Binder swaps against a Pseudomonas ferredoxin subunit

The binder covered a surface made of loops, where exposed backbone lay among charged, polar and hydrophobic side chains. The target was the Pseudomonas ferredoxin subunit of a nitrite reductase or ring-hydroxylating dioxygenase, possibly a single domain of it.

Target sequence: MKVAKSDRRRLCHLEQIAPGQSLGFRKESTGPDDIFLVNDCGNIYGYKNSCPHWPGSTMPVRKNRYLDSESSHIVCSGHGALFEISSGLCIKGPCIGLRLTPVSLEITEMKEIFLLEE

Starting minibinder, 74 residues: PLDEIPEYLKGLESKEEIKRFLRENPGLIKGVSPEVWRQAAEFIIKLIDKEPGEIDIYLLANHFKHKILEVMAQ

Modelled complex:
């Protein structure tokens, strides 16, 4: 464990996010998601919910809908930018070459996923 | 202020109600000219029209806030 337990935020159980799904998480129930997770073929990737074309601008307008219909790319609804899931690299749209900001995750032996605060 | 947008959207039940709010309230937010509001609102209405499912008002409000900021920065 690289970070003390008091410096982490519980997100979900691994089984709550199936392959091909994405989930958003918000600090406050009345605010936008601040981070999201993607399960890509069993690998969990996490990113800040902030599109690099305009920092602070969130990616989707529907809850938990961070992927395109084929679950092959992460999508920014605002300008239709597409991002590689594993790297966060923008490959289409106005921010080609920019990247999503990855977050640090811990998946415990009990299959709990935590966000490691920096 | 822009942080009030979620409170204005809270309780709207349909895409049509949200779109009507966006069309009919230029000048609602101090510091945002009616022209800036209308440009940002038009963009957000197009987003709503492209989405096949239910809109999350907090994600939408954040999109609208940041589109207003983008338009003001132009």
């Amino acid at each position: 464990m690289k970070v003390a337990k008091s410096d982490r935020r519980r997100l979900c159980h691994l089984e709550q996010i199936a392959p091909g799904q994405s989930l958003g998480f918000r600090k406050e129930s009345t605010g936008p998601d601040d981070i999201f997770l993607v399960n890509d073929c069993g690998n969990i990737y996490g990113y800040k919910n902030s599109c690099p074309h305009w920092p602070g601008s969130t990616m989707p307008v529907r809850k938990n809908r961070y992927l395109d219909s084929e679950s092959s790319h992460i999508v920014c609804s605002g300008h239709g930018a597409l991002f590689e899931i594993s790297s966060g690299l923008c490959i289409k749209g106005p921010c080609i070459g920019l990247r999503l900001t990855p977050v640090s995750l811990e998946i415990t032996e009990m299959k709990e996923i935590f966000l490691l605060e920096e | 202020p822009l942080d009030e947008i979620p409170e204005y959207l809270k309780g709207l039940e349909s895409k049509e109600e949200i779109k009507r709010f966006l069309r009919e309230n230029p000048g609602l937010i101090k510091g945002v000219s009616p022209e800036v509001w209308r440009q940002a609102a038009e963009f957000i209405i197009k987003l709503i029209d492209k989405e096949p499912g239910e809109i999350d008002i907090y994600l939408l409000a954040n999109h609208f806030k940041h589109k207003i900021l983008e338009v003001m920065a132009q």

All structures were predicted, and every outcome was computed from those models rather than measured. Each design was made from the reference, meaning the best design up to that point. Swaps always refer to binder residues.

1. H66F replaced a helix 4 histidine that lay against target W54, G56 and S57. With this swap, the predicted hold on the target tightened, and the design became the reference. Phenylalanine kept the same neighbours, so a less polar side chain may simply have suited the surface beside the tryptophan.

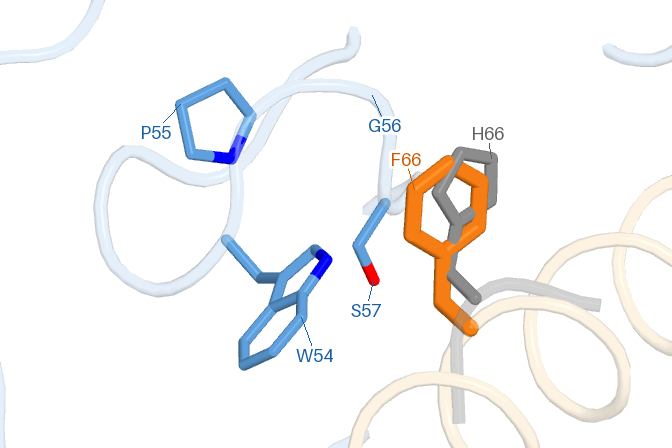
H66F beside target W54, P55, G56 and S57, with the old side chain gray, the new one orange and target residues blue. Here and below, any dashes link polar atoms that lie close in one sampled model; the text counts only contacts that most of the models share.

2. G53D changed a loop glycine that only grazed target R62. It left the modelled hold looser than the reference's and was dropped. The aspartate formed salt bridges with target R62 and R65, but these may not have repaid the loss of glycine's backbone freedom.

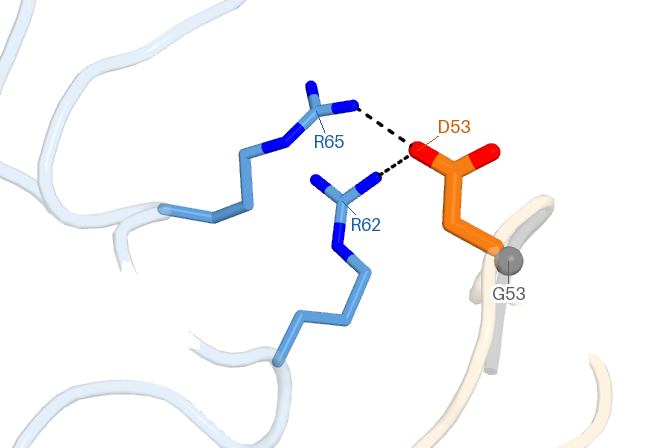
G53D with target R62 and R65.

3. E51S/L69F altered a loop glutamate that touched target V61 and paired with R62, and a helix 4 leucine at the fringe of target W54. The mutant was expected to bind about as the reference did and was not kept. Serine hydrogen-bonded to target R62 through backbone, phenylalanine rested on W54, and some nearby packing on V61 and R62 disappeared. Gains and losses may have cancelled.

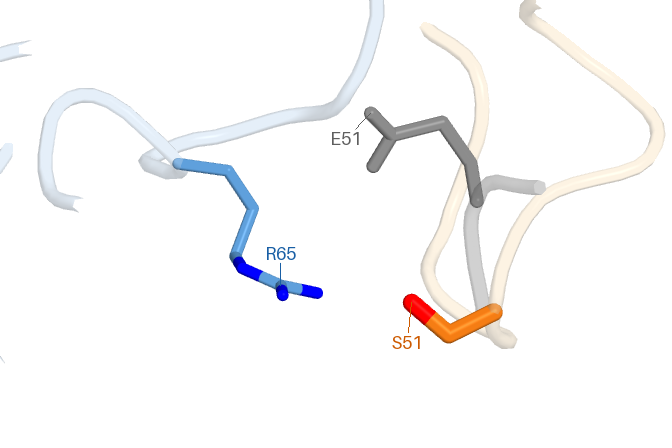
E51S near target R65, with the old binder laid onto the new pose.

4. Y58D replaced a helix 4 tyrosine resting on target T30 and G31. The computed hold was essentially unchanged, and the reference stood. Aspartate made a salt bridge with target R26, bonded to the G31 backbone and touched P32, while binder E51 lost its salt bridge. The new polar contacts plausibly offset the missing ring.

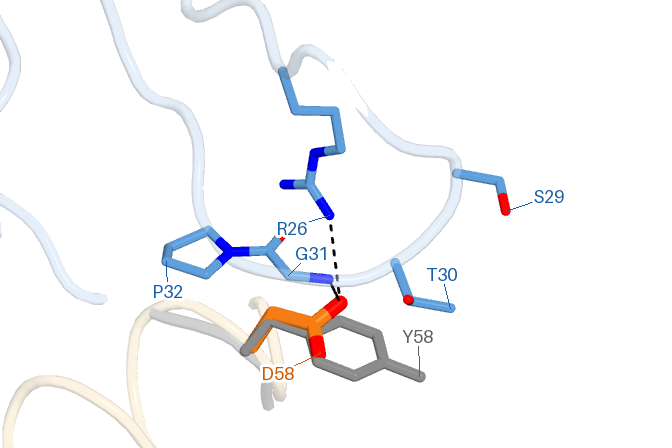
Y58D with target R26, T30, G31 and P32.

5. I55T changed a loop isoleucine that leaned on target V61. It left the predicted hold looser and was discarded. Threonine scarcely reached target V61 and R62, and binder E51 and L60 also lost contact with V61, suggesting a cost from thinner cover over that valine.

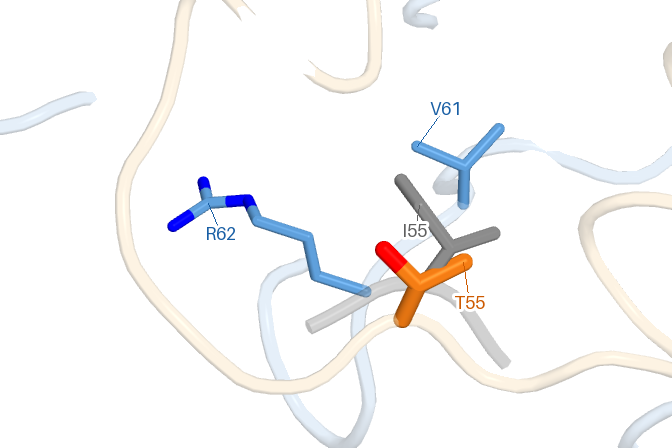
I55T with target V61 and R62.

6. L59S shortened a helix 4 leucine that contacted target P32, T58, P60 and V61. The mutant was predicted to bind more avidly and became the reference. Serine touched only V61, while binder L47, I48 and E51 gained backbone hydrogen bonds with target R62 and the E51 salt bridge disappeared. Leucine may have been a poor match for this partly polar site, its removal letting the binder settle differently.

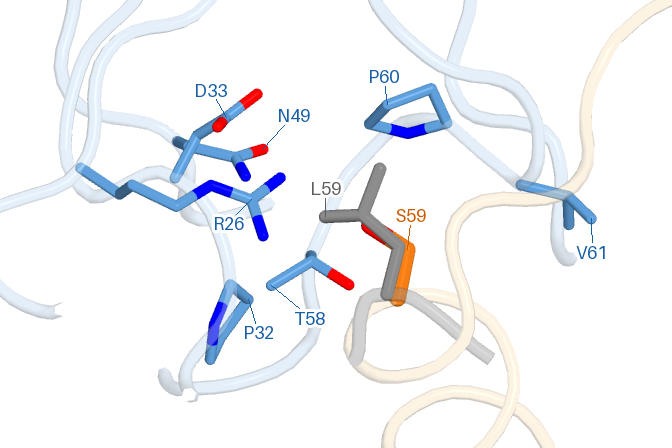
L59S among target P32, D33, N49, T58, P60 and V61.

7. Y58D was tried again, now beside binder S59, where the tyrosine covered target T30, G31 and P32. With the swap, the modelled hold loosened sharply, so tyrosine stayed. Aspartate made the same contacts as in design 4, so these did not explain the difference. Perhaps the ring's packing mattered more once the neighbouring leucine was gone.

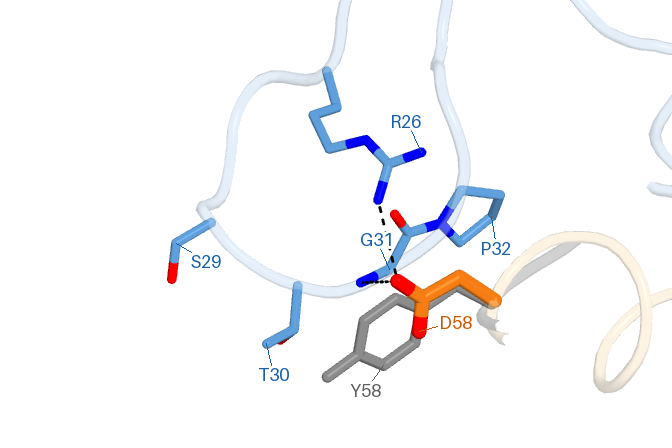
Y58D beside target R26 and S29 through P32.

8. E54R/D56Q changed two acidic loop residues. Binder E54 had a salt bridge and a backbone hydrogen bond with target K63, while binder D56 paired with target R26, bonded to the V61 backbone, touched K63 and sat near the like-charged D33. The swaps left the predicted hold far looser and were rejected. The binder could not be placed reliably. Removing acids and adding arginine beside basic target residues was probably unfavourable, though neither swap could be blamed alone.

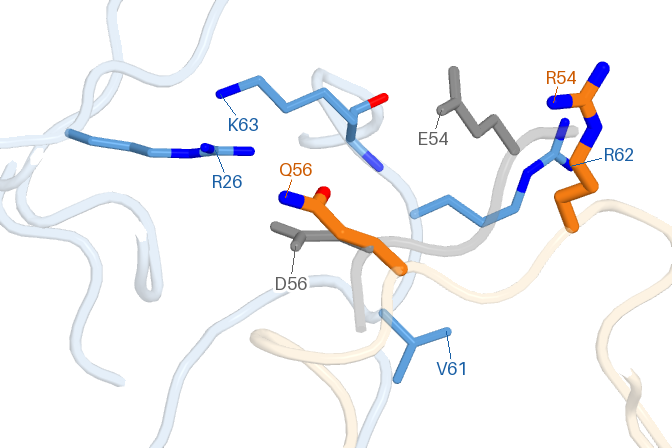
E54R/D56Q with target R26, V61, R62 and K63.

9. L47S replaced a helix 3 leucine that touched target V61 and had a backbone hydrogen bond with R62. The mutant was expected to bind far less avidly than the reference and was set aside. Serine hardly met either residue, and binder P52 lost its hydrogen bond to target R62. The leucine likely both covered the valine and steadied the adjoining binder loop.

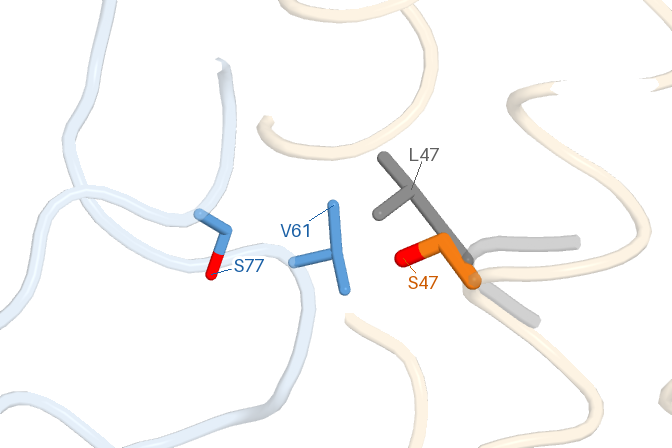
L47S with target V61 and S77.

10. Y58N exchanged the tyrosine lying over target T30, G31 and P32 for a neutral amide. The computed hold loosened greatly, and the reference remained. Asparagine bonded to the T30 and G31 backbone and still touched P32, but binder S59 lost target V61. Together with design 7, this pointed to loss of the ring, more than added charge, as the problem beside S59.

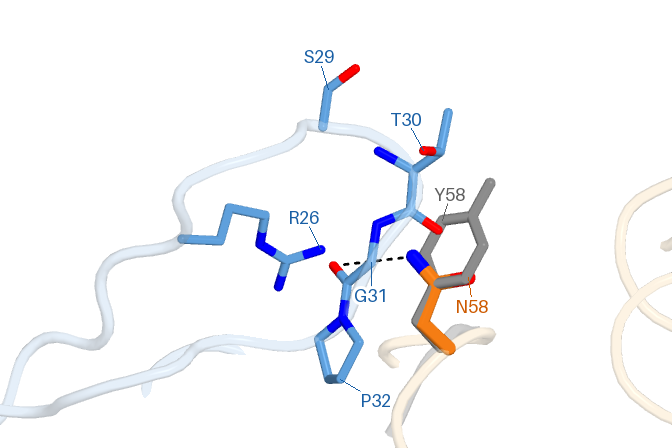
Y58N with target R26, T30, G31 and P32.

11. S59Q/H63N changed two helix 4 residues: the serine touched target V61, and the histidine bonded to the backbone of target T58, M59 and P60 while contacting V61 and S77. The pair left the predicted hold far tighter and became the reference. Glutamine lay against target P32, D33 and P60 and hydrogen-bonded to D33, N49, T58 and Y66. Asparagine retained the T58 and P60 bonds and the V61 contact. The glutamine amide, both donor and acceptor, seemed well matched to this polar site, but neither swap was tested alone.

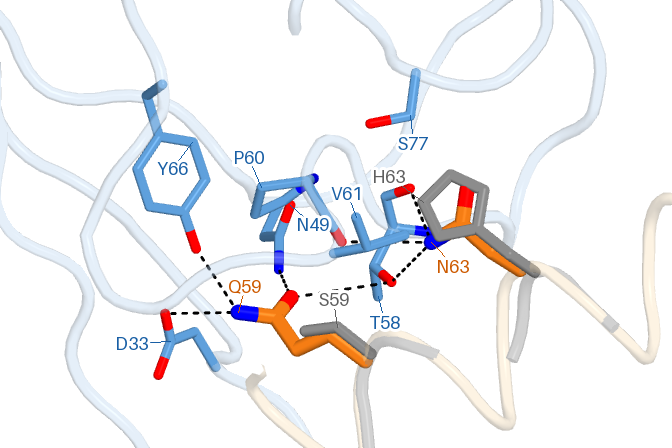
S59Q/H63N among target D33, N49, T58, P60, V61 and Y66.

12. F66T replaced the phenylalanine against target W54, G56 and S57. The mutant was expected to bind much as the reference did, and phenylalanine was retained. Threonine still touched W54 and added a bond to the G56 backbone, while binder N62 lost target T58. An aromatic ring was apparently dispensable here, perhaps because the new bond compensated.

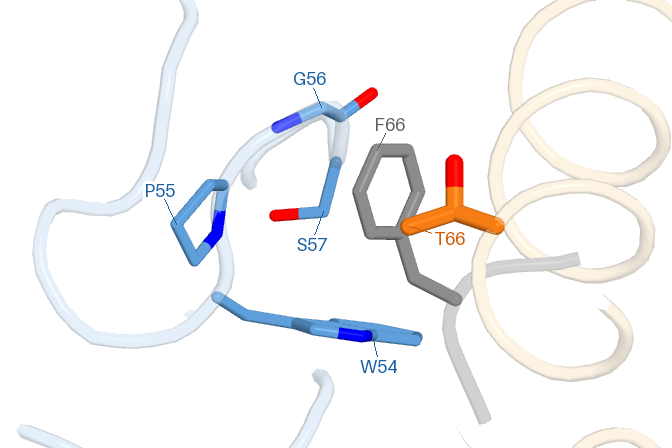
F66T with target W54, P55, G56 and S57.

13. E51Q/E70I removed two acids: E51 had a backbone hydrogen bond with target R62, and E70, on helix 4, touched target W54 and bonded to H79. With both swaps, the modelled hold loosened, and neither was kept. Glutamine preserved the R62 bond, whereas isoleucine stayed on W54 without bonding to H79. That loss was a plausible cause, though not an isolated one.

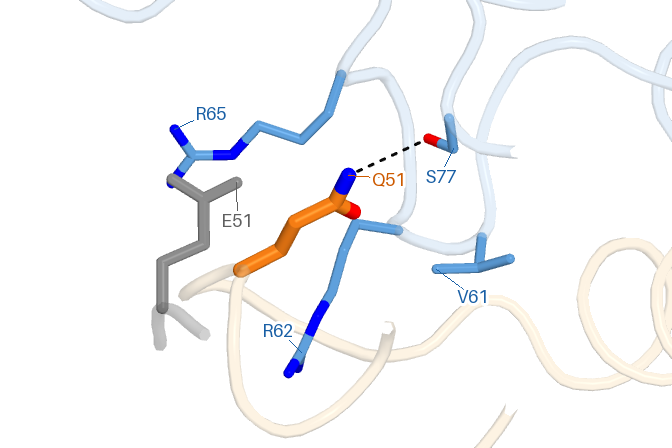
E51Q with target V61, R62, R65 and S77.

14. Q59W replaced the glutamine bonded to target D33, N49, T58 and Y66. It left the predicted hold far looser than the reference's and was rejected. No trustworthy arrangement of the complex emerged. The indole was probably too bulky for the site and unable to reproduce the amide's hydrogen bonds.

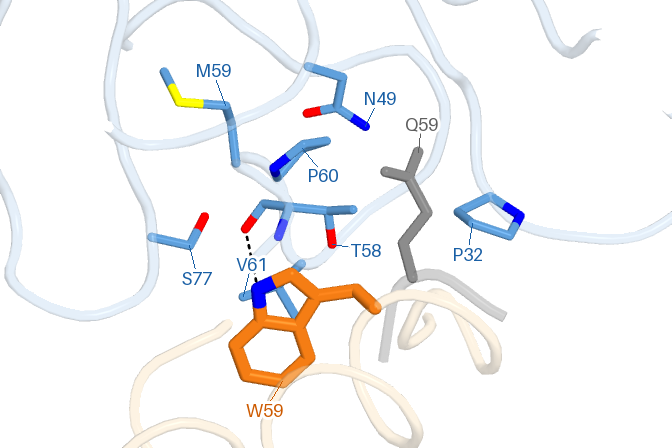
Q59W among target P32, N49, T58, P60 and V61.

15. E54Q neutralised the loop glutamate that lay against target K63 and bonded to it backbone to backbone. The mutant was predicted to bind about as well as the reference and was not adopted. Glutamine kept both contacts, suggesting that this position's negative charge contributed little.

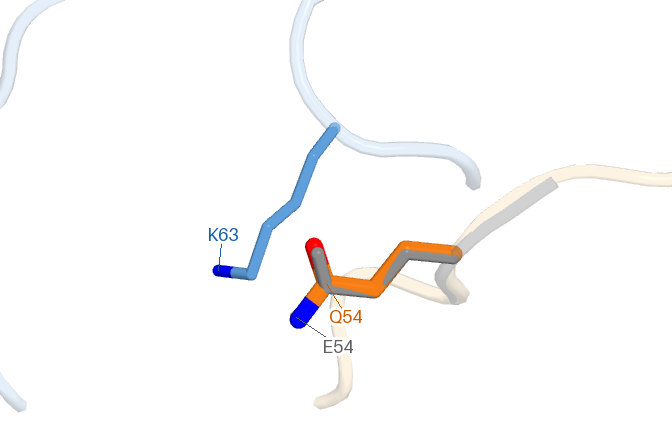
E54Q with target K63.

16. E54D/N62Y shortened the same glutamate beside target K63 and replaced a helix 4 asparagine hydrogen-bonded to target G56 and T58. With these swaps, the computed hold loosened, and the reference stood. Aspartate kept the K63 contacts, while tyrosine rested on target P32 and T58 without the asparagine's bonds. Their loss was the likelier cause, although the swaps were not separated.

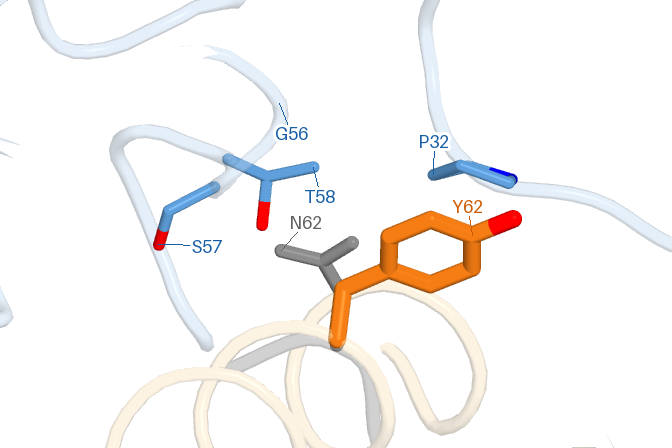
N62Y with target P32, G56, S57 and T58.

The best overall was design 11, which carried L59Q/H63N/H66F relative to the start and was predicted to bind far more tightly than the starting binder.

Final sequence: PLDEIPEYLKGLESKEEIKRFLRENPGLIKGVSPEVWRQAAEFIIKLIDKEPGEIDIYQLANNFKFKILEVMAQ

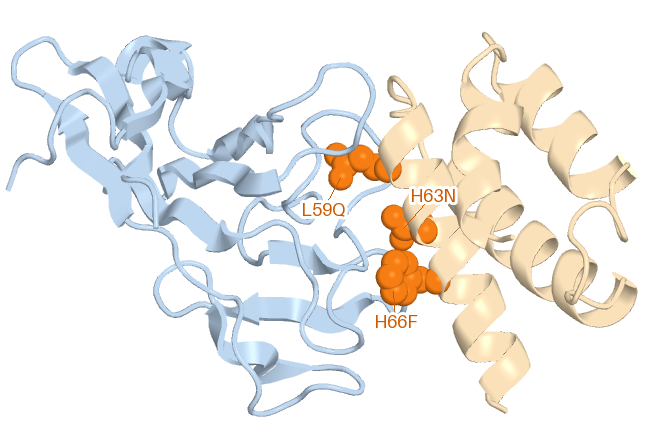
The final complex, with the target pale blue, the binder pale orange and side chains that differ from the start as orange spheres.

The predictions favoured a binder whose helix 4 offered amides to the target's loops: Q59 toward target D33, N49, T58 and Y66, with N62 and N63 along the backbone of target G56, T58 and P60. Packing surrounded this polar centre. Binder Y58 covered target T30 through P32, L47 met target V61, and isoleucine did better than threonine at binder position 55. Phenylalanine or threonine served at position 66 beside target W54, with binder E70 reaching target H79.

In the binder loop, the models favoured glycine at 53 and backbone hydrogen bonds along target V61, R62 and K63, with binder D56 paired to target R26 and either glutamate or glutamine at 54. They disfavoured bulky hydrophobic residues at 59, serine at 47, small polar residues at 58 when 59 was serine, and the more positive loop of E54R/D56Q. Added salt bridges alone did not ensure a tighter predicted hold.